# Side-chain swaps in a nanobody against a Saccharothrix DUF3224 protein

The target is a DUF3224 domain-containing protein from Saccharothrix.

Target sequence: MGTQAKSDFEILTWDQDALPGADGGVMATRTTSRHRLSGDIEGEAVAELLMAHAGETYAGIMGMFRVTGSIAGRSGTFVLRNNAVFESGAVRGEVSVVPGSATGELAGLSGDGEYRSEGTRAGVITLDYDLG

Starting nanobody, numbered sequentially along the chain: QVQLVESGGGLVQAGGSLRLSCAASESISDNYYMGWFRQAPGPEREFVATIKWNKDNTYYRNSVKGRFTISRDNAKNTVYLQMNNMKPEDTAVYYCAAGIIGLLYNAGDVDYWGQGTQVTVSS

A model of the two together, with the target as the first chain:
Amino acid sequence: MGTQAKSDFEILTWDQDALPGADGGVMATRTTSRHRLSGDIEGEAVAELLMAHAGETYAGIMGMFRVTGSIAGRSGTFVLRNNAVFESGAVRGEVSVVPGSATGELAGLSGDGEYRSEGTRAGVITLDYDLG
Amino acid sequence: QVQLVESGGGLVQAGGSLRLSCAASESISDNYYMGWFRQAPGPEREFVATIKWNKDNTYYRNSVKGRFTISRDNAKNTVYLQMNNMKPEDTAVYYCAAGIIGLLYNAGDVDYWGQGTQVTVSS
């Protein structure tokens, strides 16, 4: 049976650019952002995100989080696949550990999780994980 | 505590131009965006334009694109909004805003707000 990790996250930086070829269509952007994680997951995550904006109140979001830190005191790195929606001021996302991405004491990590924010600055992430 | 002070609001005829300024009381982090929201009668402040403080990345609400230009003067801790070809629907209270998230259309992600300046476009 898996174990649940729960953490707060907070955006530290947000570096966003328009993608070429957005004229006349849905505005698409690329974002690199850094996040602090506090709680059962402790450390930093670097996000690489692609977003498709439908007007000013909706965006589809996909990409990855590269996490460096620990889960429940076990240190390493891992990658989360991210699929999320921004809608009317809130982000809801689903994440999963990319198989084979974990290093260190986290080698063999698998899991699925979700996160929610009010706005895009901060929120809570949960990960149901297993160390093999 | 950062304070943002707007100036340049007022009354303008349709088709005319107005320039808003927003000065920050102290340095804002280079990772921040500064920009403008506006509130017409109704419940929400809507995004207008934003610029990244350490780059020339600019983003605009579709209805103002091509008419409004945001710019910055980092030495003066100041952002500007040049509003050309103004329309009656641009009538609103304009708020200077600063925050880490530049494409967010949600006022809840703004770290610092100005007091607001009224802009009225007459027919």

Every structure and every effect on binding described here is a computational prediction, not a measurement.

## Round 1: L103I, Y105R and D109G

In the binder's CDR3, L103 grazes target Q16 and H53, Y105 rests against target E56, and D109 hydrogen-bonds to the target backbone at T120. Swapping all three leaves the modelled interaction about the same.

I103 packs against target Q16, and R105 adds a salt bridge and a backbone hydrogen bond with target E56, while G109 loses the aspartate's bond. Gains and losses may cancel. The starting design remains the current lead.

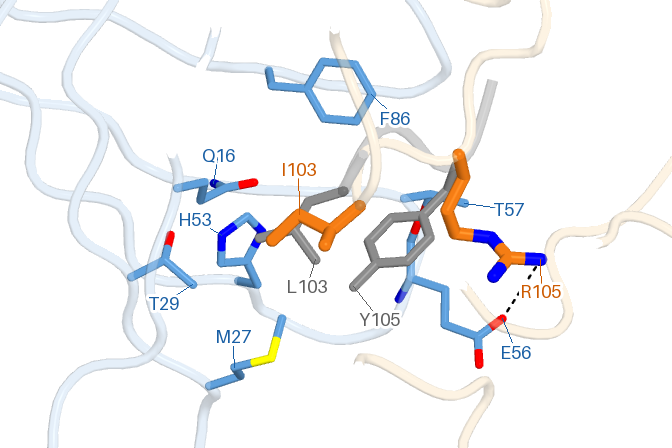
Y105R and L103I near target Q16, H53 and E56, with old side chains gray, new ones orange and target residues blue. Only one of the repeated predictions is pictured each time, with dashes for its possible hydrogen bonds; the text follows the consensus of the predictions, so the two can differ.

## Round 2: D109L

Leucine replaces binder D109, giving up its hydrogen bond to target T120. The modelled interaction holds steady, and the swap is not kept. L109 lies against target G119 and T120, so packing may make up for the bond.

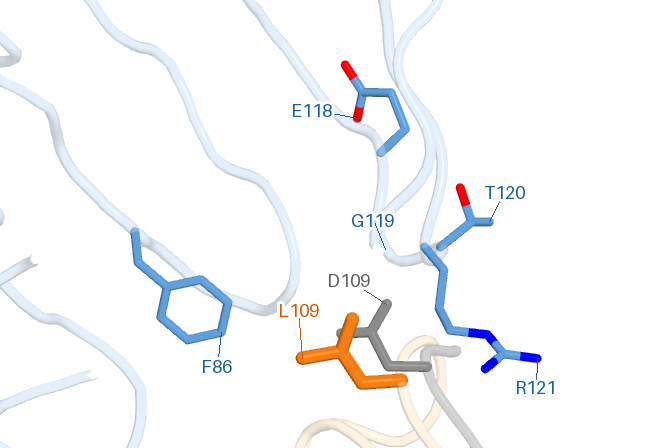
D109L beside target G119, T120 and R121.

## Round 3: N31A, I101Y, L103I and L104V

Binder N31, in CDR1, touches target T13. In CDR3, I101 meets target I11 and W14, while L103 and L104 make little or no contact. With these swaps the modelled interaction gets weaker, and they are dropped.

No reliable binding arrangement emerges. Tyrosine may be too bulky at position 101, but its effect is not isolated.

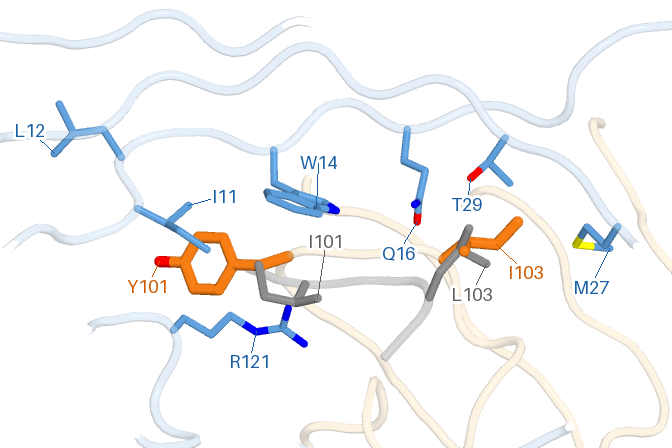
I101Y and L103I near target I11, W14 and Q16.

## Round 4: I100N

CDR3 residue I100, which leans on target R121, becomes asparagine. This alone weakens the modelled interaction, so the current lead stands. The variant cannot be placed with confidence; perhaps a short polar side chain offers too little hydrocarbon surface here.

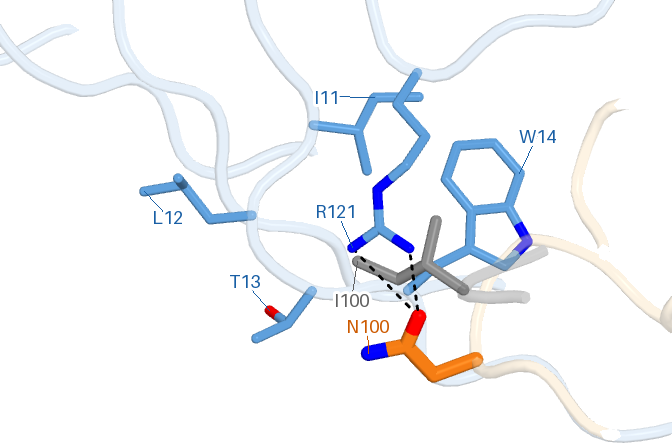
I100N with target L12, W14 and R121.

## Round 5: Y59H, L104A, N106L and D111S

Binder Y59, in CDR2, hydrogen-bonds to the target backbone at Q16. In CDR3, L104 has no stable partner, N106 skims target G89, and D111 forms a salt bridge with target R121. The modelled interaction comes out weaker, and the set is discarded.

The predicted placement is uncertain. Losing the salt bridge is one possible cause among several.

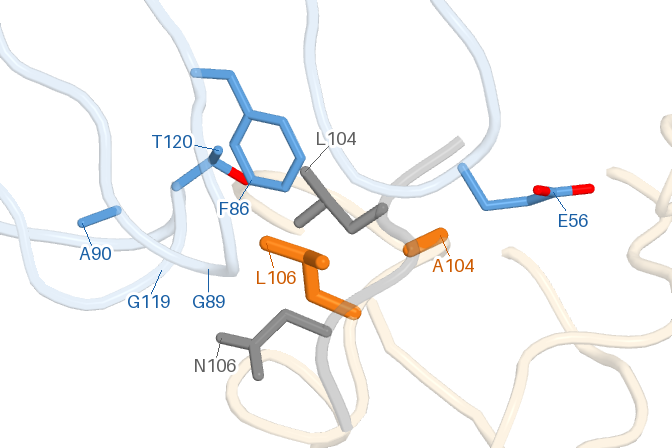
N106L and L104A overlaid on the earlier design's pose, near target F86, G89 and T120.

## Round 6: L103F, Y105K and V110I

These CDR3 swaps replace the loosely engaged L103, the Y105 that meets target E56, and V110, which lacks a lasting contact. The modelled interaction is essentially unchanged, and none is retained.

F103 reaches target M27, while K105 stays against target E56 and bonds to the target backbone at G55. The new contacts appear to be worth about as much as the old.

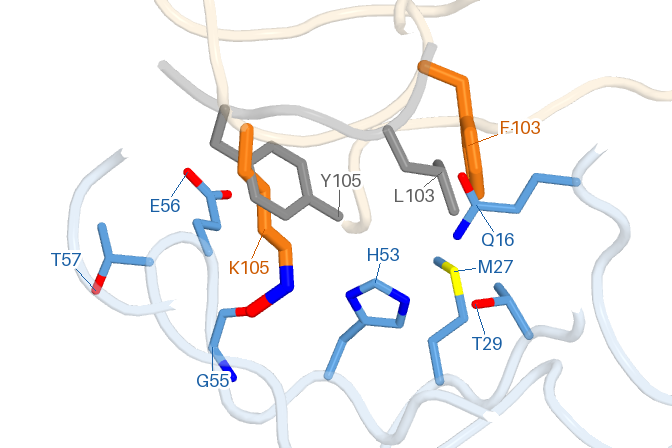
Y105K and L103F near target M27, G55 and E56.

## Round 7: K52Y, I100Q, N106Q and D109Q

In CDR2, K52 pairs with target D15 and bonds to the target backbone at W14. CDR3 residues I100, N106 and D109 touch target R121, G89 (lightly) and T120, respectively. The result is a weaker modelled interaction, leaving the current lead in place.

Without a dependable structure, the cause is unclear, although an amide at position 100 echoes round 4.

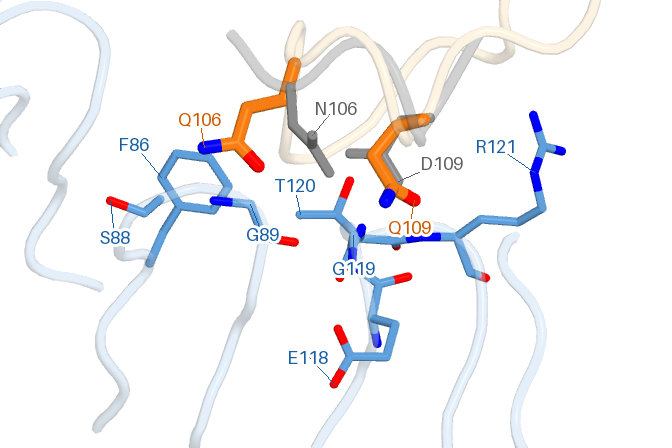
N106Q and D109Q overlaid on the earlier design's pose, near target G89, T120 and R121.

## Round 8: I100R, L103F and L104P

Within CDR3, I100 rests on target R121, L103 brushes target Q16 and H53, and L104 has no steady partner. The modelled interaction becomes far stronger, making this variant the current lead.

F103 now nestles among target W14, M51, H53, I61, F86, V91 and T120, a largely hydrophobic pocket suited to an aromatic ring. R100 bonds to the target backbone at L12, and P104 only grazes target Q16. Since phenylalanine misses this pocket in round 6, the rigid proline or the arginine may help steer it in.

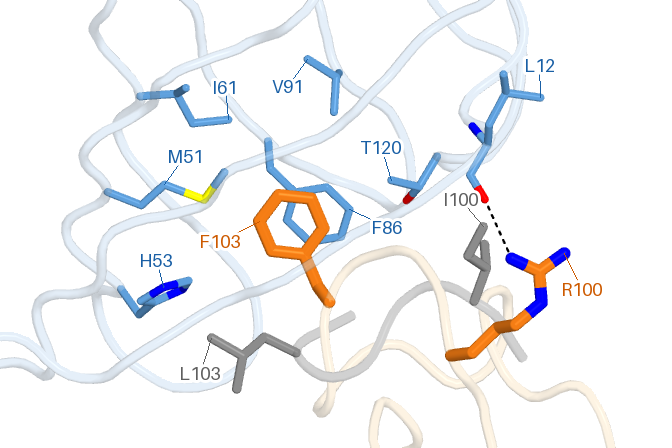
L103F and I100R with target L12, M51, H53, I61, F86 and V91.

## Round 9: K52Y

Tyrosine replaces binder K52, which at this point pairs with target D15 and bonds to the target backbone at Q16. The modelled interaction gets stronger, and the swap joins the current lead.

Y52 scarcely touches target W14 and Q16, though binder K55 takes over the backbone bond. These contacts do not readily explain the gain.

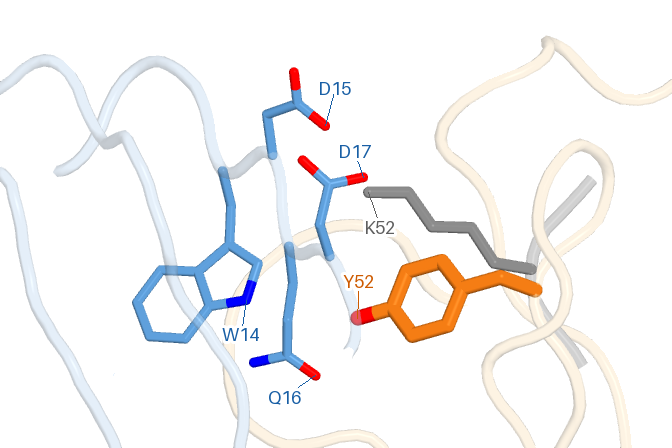
K52Y alongside target W14, D15, Q16 and D17.

## Round 10: Y52S, I101V and F103L

Three binder side chains shrink: the lightly engaged Y52, the pocket-filling F103, and I101, which meets target I11, W14 and R121. A far weaker modelled interaction follows, and all are rejected.

S52 has no stable contact, V101 keeps the same partners, and L103 retains only target F86 and T120. An underfilled pocket is the likeliest cause, though the swaps are not tested separately.

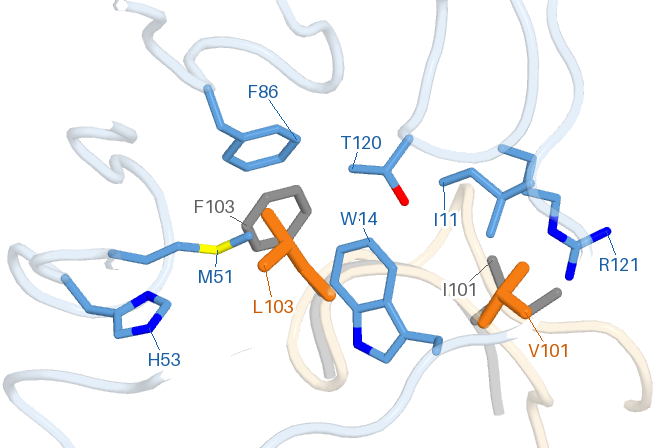
F103L and I101V with target I11, W14, M51, F86 and T120.

## Round 11: T58D, F103A, P104L and N106D

Binder T58, in CDR2, makes no steady contact. In CDR3, F103 occupies the pocket, P104 skims target Q16, and N106 now rests on target F86. The modelled interaction weakens sharply, so nothing carries forward.

No trustworthy pose is found. Alanine is presumably too small for the pocket, and losing proline may loosen the loop.

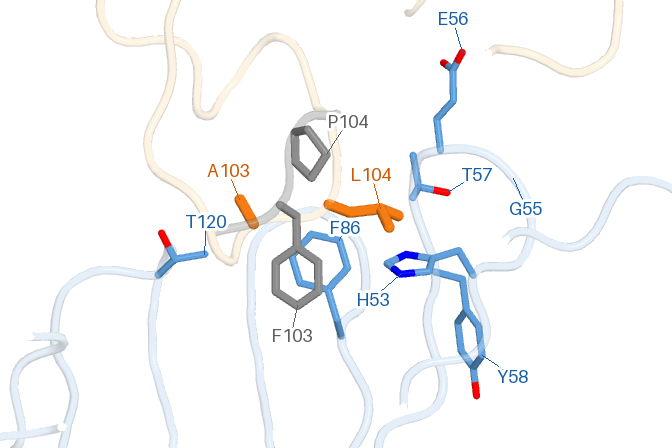
F103A and P104L near target H53, E56, F86 and T120.

## Round 12: Y52R, N57L, G99R and G108E

In CDR2, Y52 grazes target W14 and Q16, while N57 bonds to the target backbone at Q16 and A18 and lies against target D17 and A18. Neither CDR3 glycine has a steady contact. Together the swaps strengthen the modelled interaction, and all enter the current lead.

R52 forms salt bridges with target D15 and D17 and bonds to the target backbone at Q16. L57 preserves the packing, R99 brushes target W14 and R121, and E108 stays unengaged. Binder Y33, in CDR1, also gains contacts with target W14 and Q16. Arginine plausibly suits this acidic strand, but no single swap can be credited.

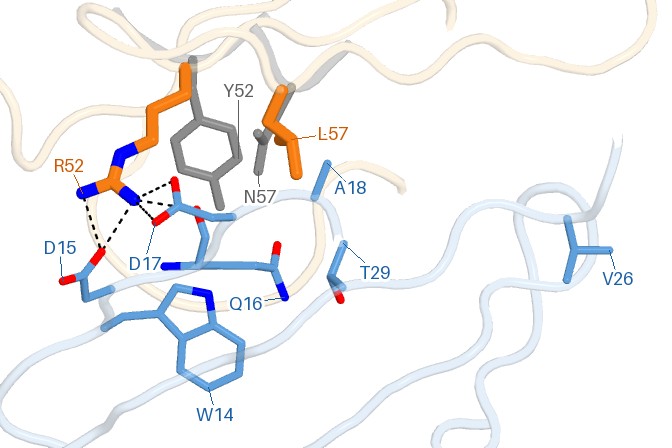
N57L and Y52R along target D15, Q16, D17 and A18.

## Round 13: L57N, R99M and N106S

Binder L57 covers target D17 and A18, binder R99 lightly touches target W14 and R121, and binder N106 meets target F86. Replacing them makes the modelled interaction much weaker, and the current lead is kept.

N57 trades packing for a bond to the target backbone at Q16, M99 has no stable partner, and S106 hardly reaches target F86. Binder Y33 also loses its hold on target W14. The cost may reflect packing lost at several sites.

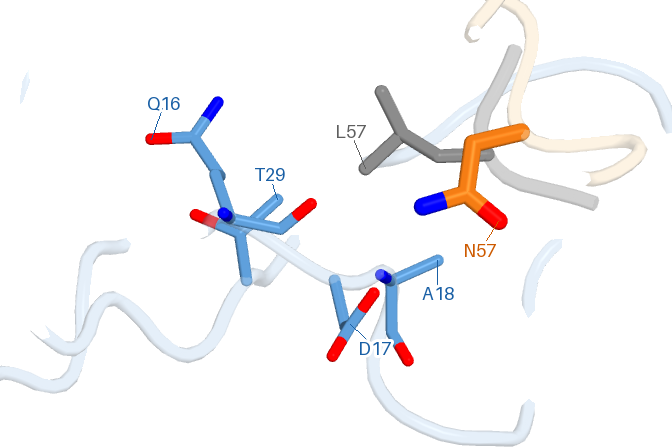
L57N beside target Q16, D17 and A18.

## Round 14: Y105F

Binder Y105 now hydrogen-bonds to target H53 and packs against target H53, E56 and F86. Phenylalanine removes just its hydroxyl. The modelled interaction is far weaker, so tyrosine stays.

F105 lies against target E56, T57 and F86, but both it and binder Y59 lose contact with target H53. The hydroxyl probably secures this edge of the pocket. The starting design lacks that bond, which may explain why it tolerates swaps here in rounds 1 and 6.

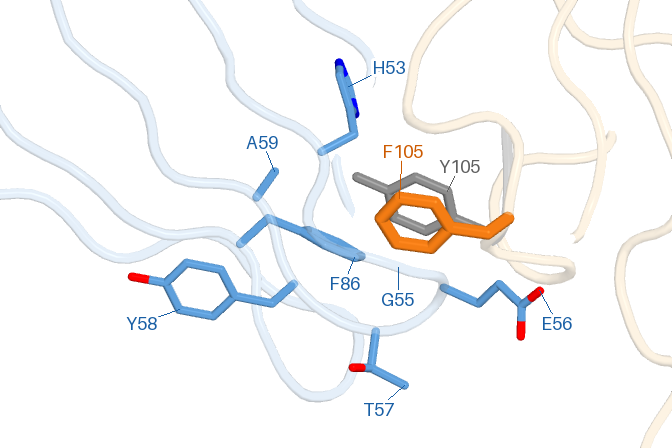
Y105F with target H53, E56, T57 and F86.

## Round 15: Y59L, Y105G and D109F

Binder Y59 now meets target M27, H53 and G55, bonding to that glycine's backbone. Binder Y105 bonds to target H53, and binder D109 to target T120 and R121. The swaps yield a weaker modelled interaction and are not adopted.

L59 keeps only its packing against target M27 and H53, and G105 loses contact. F109 exchanges hydrogen bonds for broader packing against target I11, T120 and R121, which may partly offset the other losses.

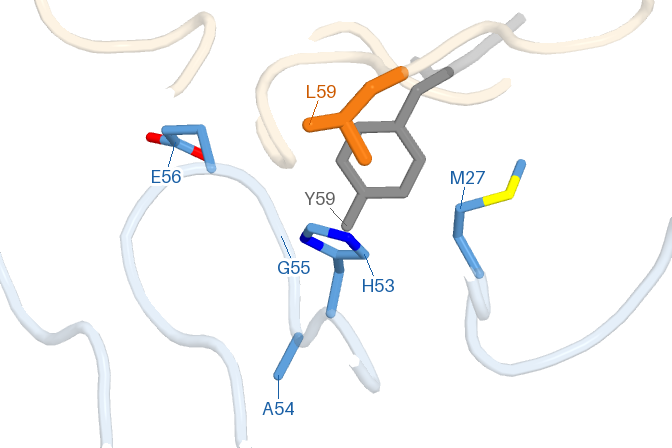
Y59L near target M27, H53 and G55.

## The final design

The best design comes from round 12, and its modelled interaction is far stronger than the starting nanobody's. It carries K52R, N57L, G99R, I100R, L103F, L104P and G108E.

Final sequence: QVQLVESGGGLVQAGGSLRLSCAASESISDNYYMGWFRQAPGPEREFVATIRWNKDLTYYRNSVKGRFTISRDNAKNTVYLQMNNMKPEDTAVYYCAARRIGFPYNAEDVDYWGQGTQVTVSS

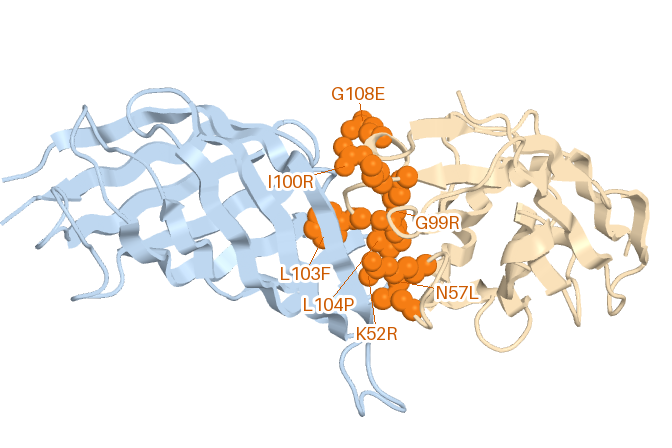
The final complex, with the target pale blue, the binder pale orange and side chains that differ from the start as orange spheres.

## What the target wants from a binder

The predictions favor a CDR3 that seats phenylalanine at position 103 in the pocket around target W14, M51 and F86, possibly helped by binder R100 and P104. Once that ring is seated, they favor tyrosine at binder position 105, with its hydroxyl bonded to target H53. Binder I101 and N106 add packing, while binder D109 and D111 supply polar contacts with target T120 and R121.

Along the target strand from W14 to A18, the favored binder combination is a positively charged arginine at 52, a nonpolar leucine at 57 and a hydrogen-bonding tyrosine at 33. Binder Y59 covers target M27, H53 and G55, and framework R61 pairs with target E56.

The clearest predicted penalties come from asparagine at binder position 100 and from removing the hydroxyl at 105. Combined swaps also argue, less directly, against shrinking F103 or giving up the packing of L57 and N106.